Designing an antibody Fv against a Myxococcia acyl carrier protein

The target was an acyl carrier protein from Myxococcia: MHTDEQIITLFKEAVKEVDTGTKVGDVTMATELSSLGLDSVMTMEVIGVMEEKLNIRFPDEDLATIKRMGDLAGLVRKLS

The starting Fv, numbered sequentially along each chain, was: VH: QVQLVQSGAEVKKPGSSVKVSCKASGYTFSSYASHWVRQAPGQGLEWMGWIIPFADMTQYNEKFKGRVTITADKSTSTAYMELSSLRSEDTAVYYCARLTNKDAYWGQGTTVTVSS VL: DIQMTQSPSSLSASVGDRVTITCKASQNIDNRLAWYQQKPGKAPKSLISSATTLQSGVPSRFSGSGSGTDFTLTISSLQPEDFATYFCQQQVSGKFTFGQGTKVEIK

Folding the sequences together gives this model.
């Protein structure tokens, strides 16, 4: 089972791959993804990078439910 | 050029352990999952697990849960797979691979023979 | 876990034949399916990713089709170098599963 820290680490690496200039600060499971300075296009690109690294596919209906880091982490665990 | 080079063949007794290495070159090792897949003689491919070295993140096939450990050494760009409590049915060729949804690269395979 | 079932398990064919191999997933995997070729004593070689995308250096006689649960690998005109075992693989969960393989033999 993937830990919160592992998933956050992978997420932060994915953000760097999408835009090297964007720095995300402290991230917890409660953190709203919208608060990280990512627009909706960048957020989808970050999720796409995570899909590639984890070899998973997030169903479109599940993507619409993601508001907080915890929501993303829950889907990663469910699909892993 | 992506290249995966594995350690040599092993002959093991039942109940022992084996650790196979896979040295990667030609890509950013820490950023990609290193997979382990085995193939028993005359049989199909069986996925064992993967590691993403950057996050020290692993996933295992539950069939091997408790017997397989996959690790990585980022400084040498080397992945390892250790299988414990060996049985005769663990006799197989063990492959490391970089498998993505776009491409795949495979090591040459390591024959592990478990003789009783 | 997602089960991948290939059929047939083996087939005999002549050079020039059209060969069709199928792969069925136990649940919807969208287009996240890869095909591999394996010759005796060799590691698998990637043929197709994402159900339909031909890999670099793979001859155009190979094609993939399908989505959801039912997938097909087609060799339009079998060549002597195509006698091998073929595997499908799902790529929608972090836990990979391969089909059991299809051995293509010369008749």

All structures and binding effects here are model predictions, not experimental findings.

Round 1. Light-chain G94R replaced a CDR-L3 glycine whose backbone hydrogen-bonded to that of target L79. The variant's predicted affinity sank far below the starting design's. No reliable pose emerged, suggesting that the loop needed glycine's small size or backbone freedom.

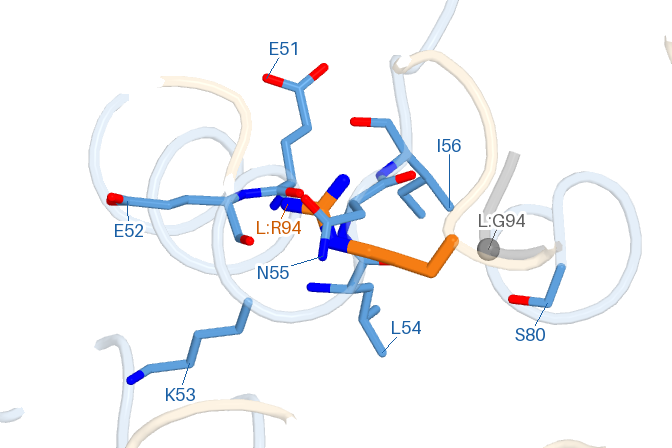
Light-chain G94R laid onto the earlier pose near target L54, N55 and I56, with the old side chain gray, the new one orange and target residues blue. Each close-up shows one of several predicted models, with close polar atoms joined by dashes; the discussion ignores those that don't recur across predictions.

Round 2. Heavy-chain T100S changed a CDR-H3 residue that grazed target N55, while light-chain G94I replaced the glycine bonded to target L79. Judged against the starting design, the modelled hold was far looser. The complex again could not be placed with confidence. Losing the glycine was the likelier cause, though the edits were not separated.

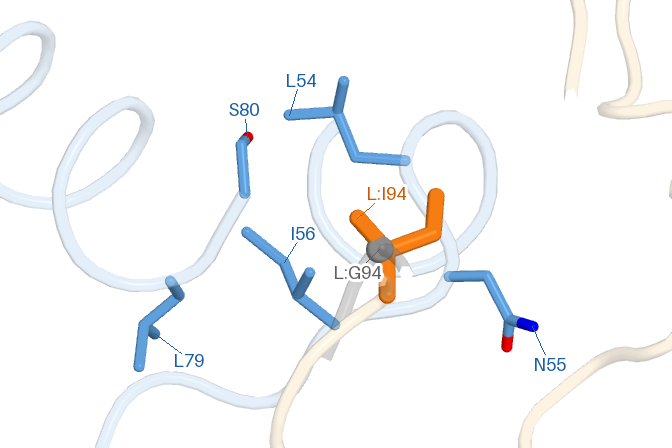
Light-chain G94I near target N55, I56 and L79.

Round 3. Light-chain Q91G and V92Y altered CDR-L3, where Q91 brushed target N55 and I56, and V92 lay against target R57 with a backbone hydrogen bond. Predicted affinity rose relative to the start, and both edits were kept. Y92 packed against R57 without that bond, and heavy-chain K102 gained a salt bridge to target E52. An aromatic ring can pair well with arginine, but neither edit could be credited alone.

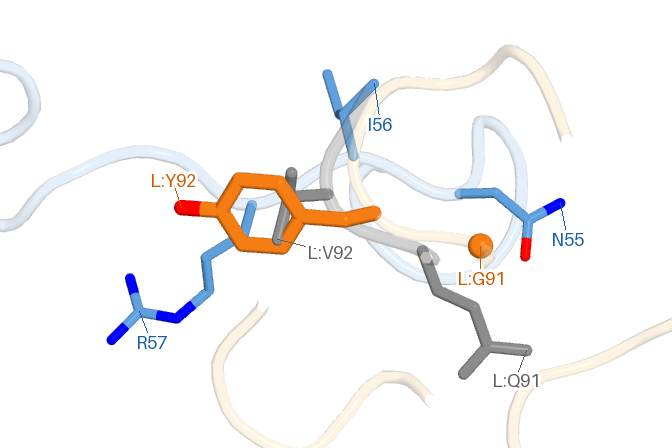
Light-chain V92Y and Q91G beside target N55, I56 and R57.

Round 4. Heavy-chain A55V enlarged a CDR-H2 residue resting on target T9, and heavy-chain N101R replaced one grazing target N55. Predicted affinity sank far below that of the best design so far. V55 reached target L10 and R101 formed a salt bridge with target E52, but heavy-chain I52 lost target K53, and heavy-chain M57 lost target I7 and L10. Valine may have pushed its loop off the helix.

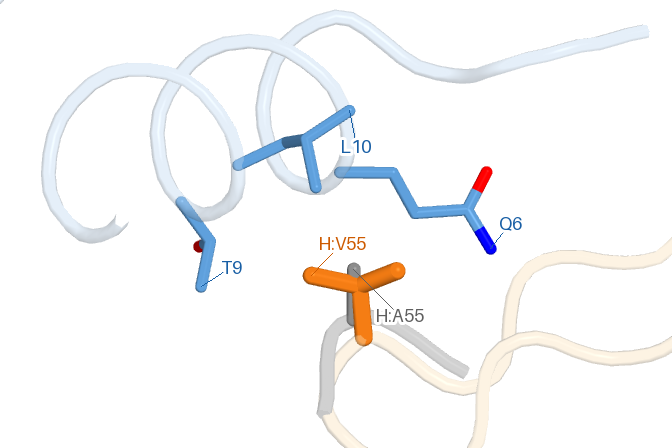
Heavy-chain A55V beside target Q6, T9 and L10.

Round 5. Light-chain S93N changed a residue in faint contact with target N55, I56, L79 and S80. Against the best design so far, the modelled hold was firmer, and the edit was kept. Asparagine made the same faint contacts, so these did not explain the gain.

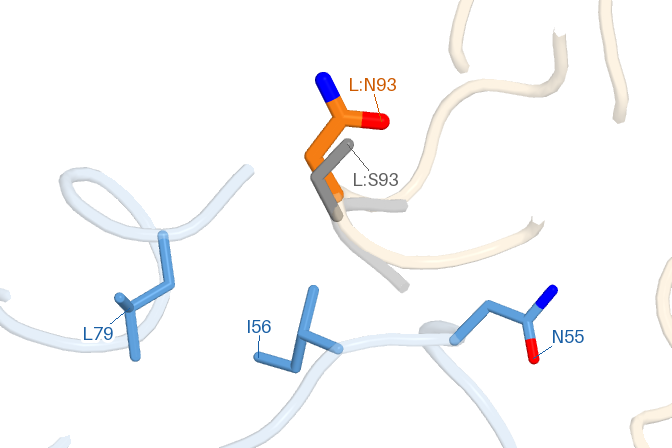
Light-chain S93N near target N55, I56 and L79.

Round 6. Heavy-chain F54S removed a ring lying on target T9 and E13, and heavy-chain N101D changed the residue grazing target N55. Predicted affinity rose over the best design so far, and both were carried forward. S54 hydrogen-bonded to E13, heavy-chain Y32 engaged target E17 and E52, and heavy-chain I52 moved from target K53 to L10. These gains may have outweighed placing D101 near the like charge of E52.

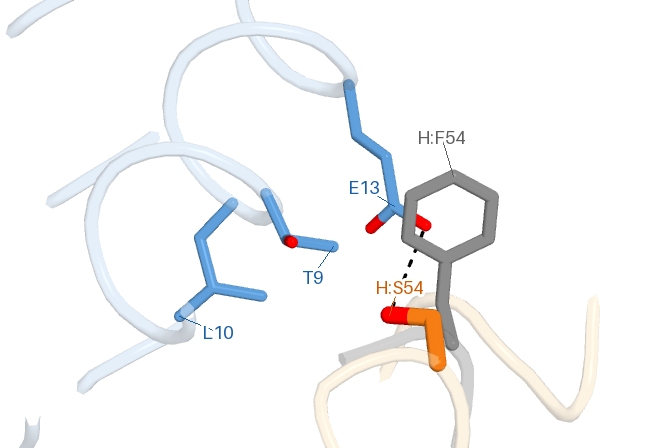
Heavy-chain F54S beside target T9, L10 and E13.

Round 7. Heavy-chain L99F replaced a residue brushing target N55, and light-chain Y92M replaced the tyrosine on target R57, now also backbone-bonded to it. Predicted affinity stayed about level with the best design so far, and neither edit was kept. F99 found no steady partner, M92 only grazed N55, and light-chain D30 lost its salt bridge to R57. Why these losses cost so little was unclear.

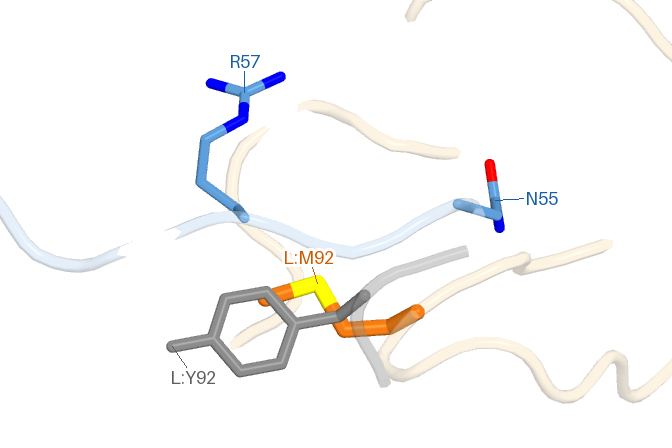
Light-chain Y92M near target N55 and R57.

Round 8. Light-chain N93D put a charge on the residue skimming target N55, I56, L79 and S80. The modelled hold was about as firm as that of the best design so far, so N93 stayed. Aspartate kept those faint contacts, although heavy-chain Y32 lost target E17 and E52. Its resemblance to asparagine in shape may have mattered more than its charge.

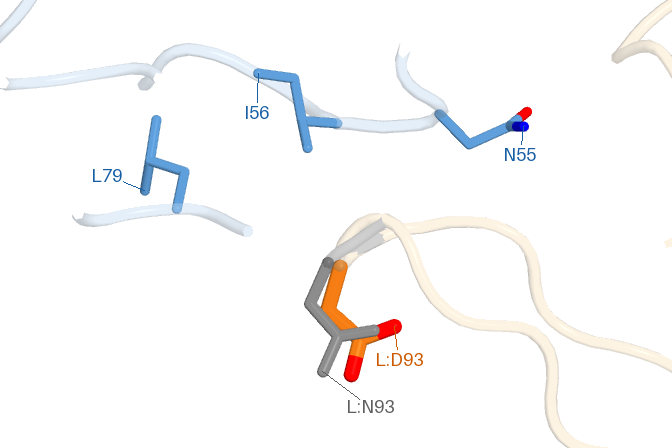
Light-chain N93D near target N55, I56 and L79.

Round 9. Heavy-chain S54F replaced the serine bonded to target E13, and light-chain Y92F removed the hydroxyl from the ring on target R57. Predicted affinity fell relative to the best design so far. F54 returned to target T9 and E13, the round 6 gains of heavy-chain Y32 and I52 disappeared, and F92 left R57. Either edit could have been responsible.

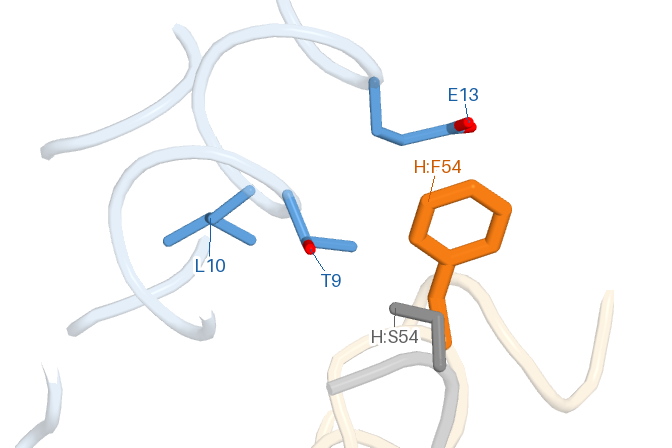
Heavy-chain S54F beside target T9, L10 and E13.

Round 10. Heavy-chain W50Q replaced a tryptophan lightly touching target H2 and L54, and light-chain N93Q lengthened the residue skimming target N55, I56, L79 and S80. Predicted affinity sank far below that of the best design so far. Q93 made a backbone hydrogen bond with N55, while Q50 only brushed target K53 and N55. Tryptophan's bulk may have supported the surrounding loops, but its removal was not tested alone.

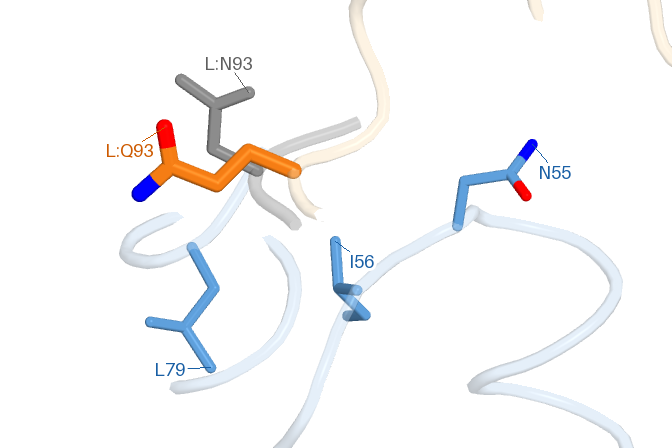
Light-chain N93Q near target N55, I56 and L79.

Round 11. Light-chain Y92R replaced the tyrosine packed and backbone-bonded against target R57. Compared with the best design so far, the modelled hold was looser. R92 merely grazed target N55, I56 and R57. Another positive charge beside R57, where light-chain R32 already sat, was probably unwelcome.

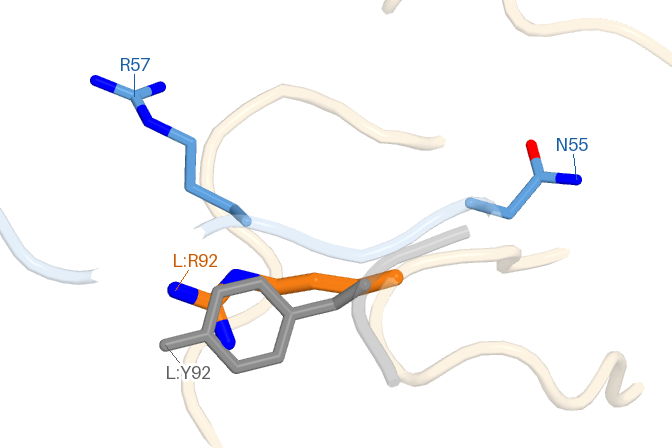
Light-chain Y92R near target N55 and R57.

Round 12. Heavy-chain Q59K changed a residue brushing target M1, H2 and S80. Predicted affinity fell steeply relative to the best design so far. K59 grazed only S80, heavy-chain T100 lost target E52, and light-chain Y92 lost its backbone bond to target R57. These modest changes did not readily explain so large a drop.

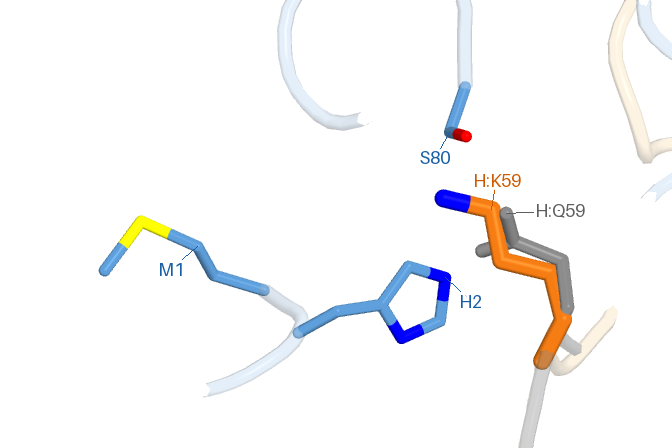
Heavy-chain Q59K near target M1, H2 and S80.

Round 13. Heavy-chain S54H replaced the serine bonded to target E13, and light-chain G94K replaced the glycine, by now backbone-bonded to target N55. Predicted affinity sank far below that of the best design so far. As with the other replacements of G94, no dependable pose was found, which pointed to the glycine without clearing the histidine.

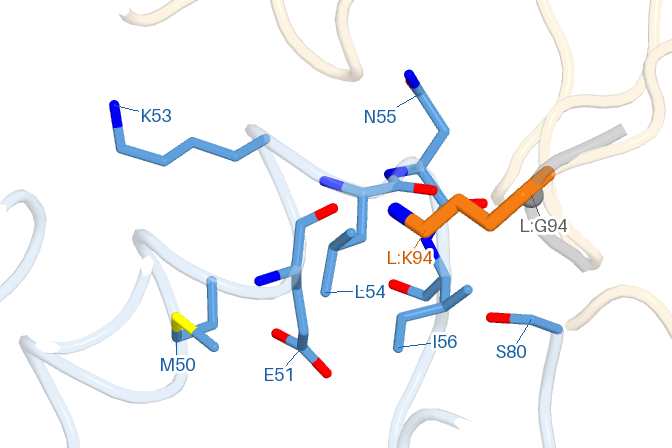
Light-chain G94K laid onto the earlier pose near target L54, N55 and I56.

Round 14. Heavy-chain S54L changed only the serine bonded to target E13. Against the best design so far, the modelled hold was neither clearly firmer nor looser, and S54 stayed. Leucine lay against target T9 and E13, while heavy-chain S31 picked up a hydrogen bond to E13. Serine's own bond therefore seemed replaceable.

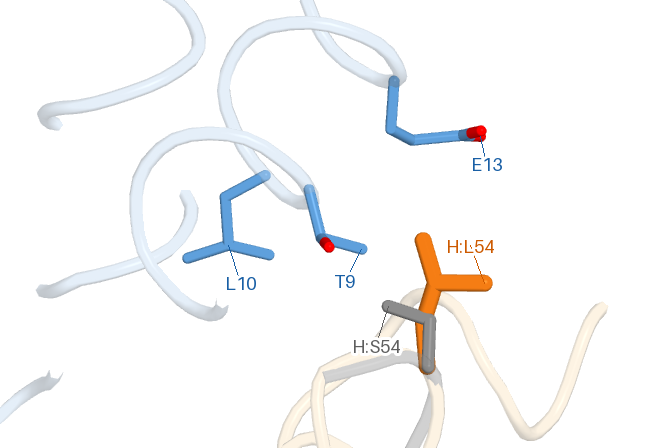
Heavy-chain S54L beside target T9, L10 and E13.

Round 15. Heavy-chain A55T enlarged an alanine nestled against target Q6, T9 and L10, with a backbone hydrogen bond to Q6. Predicted affinity fell steeply relative to the best design so far. Threonine kept that bond and the T9 and L10 contacts, but heavy-chain I52 lost L10, and heavy-chain Y32 lost target E17 and E52. As with valine, a branched side chain seemed too large here.

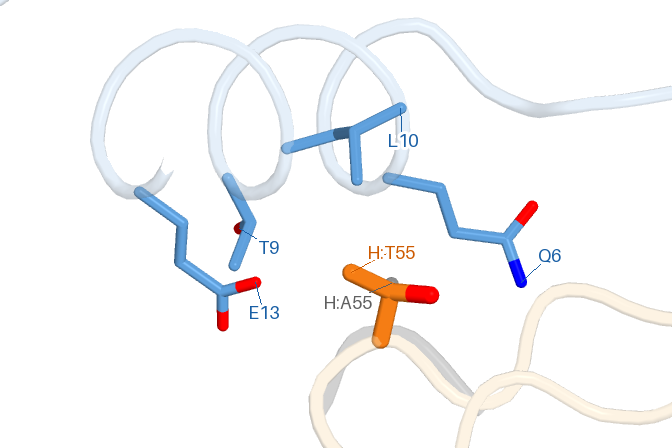
Heavy-chain A55T beside target Q6, T9 and L10.

Round 16. Heavy-chain A55R replaced the same alanine on target Q6, T9 and L10, and light-chain F96Y added a hydroxyl to a ring packed on target N55. Predicted affinity sank far below that of the best design so far. The Fv took a different pose, with R55 forming salt bridges to target E51 and D60, and Y96 grazing target V41. Arginine probably could not fit the original pocket, though tyrosine may have contributed.

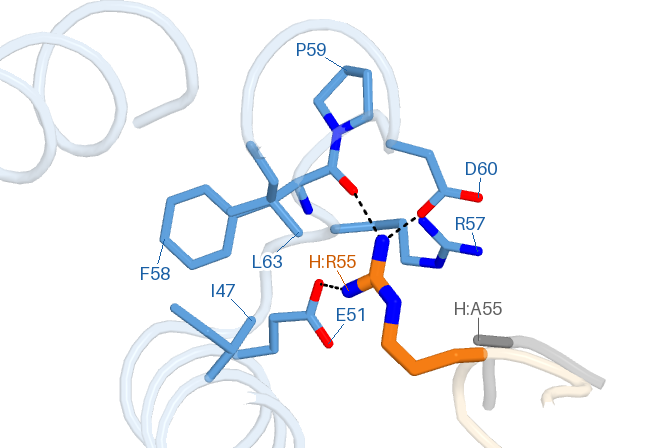
Heavy-chain A55R near target E51, R57 and D60, with the old binder laid onto the new pose.

Round 17. Light-chain F96I replaced the ring packed on target N55. Judged against the best design so far, the modelled hold was firmer, and the edit was kept. Isoleucine retained N55, heavy-chain W50 replaced heavy-chain M57 against target L54, and light-chain D30 packed on target R57. The smaller side chain may have let its neighbours settle closer.

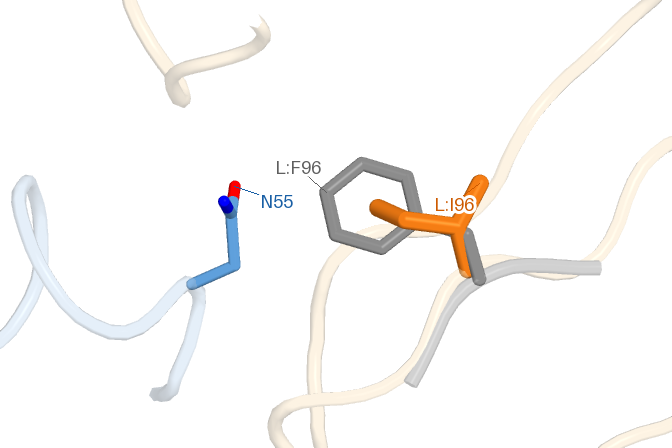
Light-chain F96I beside target N55.

Round 18. Heavy-chain T100S trimmed a residue resting on target E52, and light-chain D30N neutralised the salt-bridge partner of target R57. Predicted affinity stayed about level with the best design so far, and neither edit was kept. S100 only brushed E52 and target N55, while N30 still lay against R57. A regained salt bridge from heavy-chain K102 to E52 may have offset the losses.

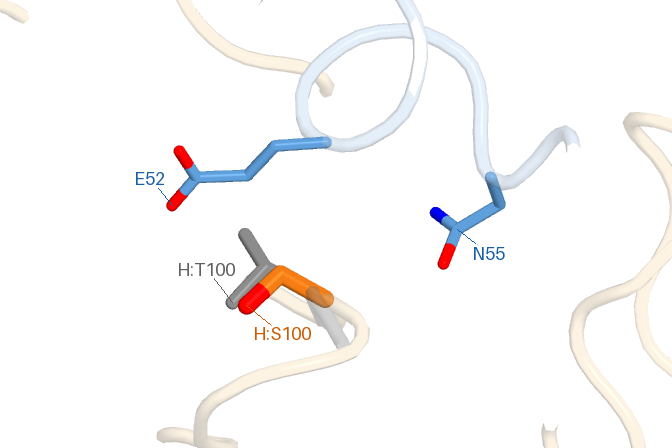
Heavy-chain T100S near target E52 and N55.

The best design overall came from round 17 and carried heavy-chain F54S and N101D with light-chain Q91G, V92Y, S93N and F96I. Its interface was modelled with confidence, and its predicted binding was far better than the start's.

Its sequence was: VH: QVQLVQSGAEVKKPGSSVKVSCKASGYTFSSYASHWVRQAPGQGLEWMGWIIPSADMTQYNEKFKGRVTITADKSTSTAYMELSSLRSEDTAVYYCARLTDKDAYWGQGTTVTVSS VL: DIQMTQSPSSLSASVGDRVTITCKASQNIDNRLAWYQQKPGKAPKSLISSATTLQSGVPSRFSGSGSGTDFTLTISSLQPEDFATYFCQQGYNGKITFGQGTKVEIK

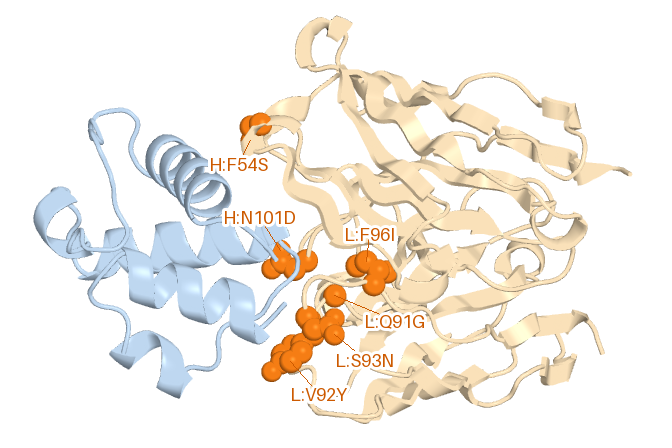
The whole final complex, with the target pale blue, the binder pale orange and side chains that differ from the start as orange spheres.

The predictions favored a close fit to two patches. On the target helix spanning Q6 to E17, they favored a small alanine at heavy-chain 55, flanked by hydrophobic I52 and M57 against target L10. Serine or leucine served at heavy-chain 54, beside target E13. Heavy-chain W50, against target L54, and Q59 appeared worth keeping.

Along target N55 to R57, they favored backbone hydrogen bonds from CDR-L3, with glycine at light-chain 94, asparagine or aspartate at 93, and isoleucine over phenylalanine at 96. Tyrosine suited light-chain 92, though methionine was tolerated in a paired edit.

The changes to avoid were replacing light-chain G94, enlarging heavy-chain A55, and putting arginine at light-chain 92 or lysine at heavy-chain 59. New salt bridges did not rescue predicted affinity in variants that also disturbed the fit.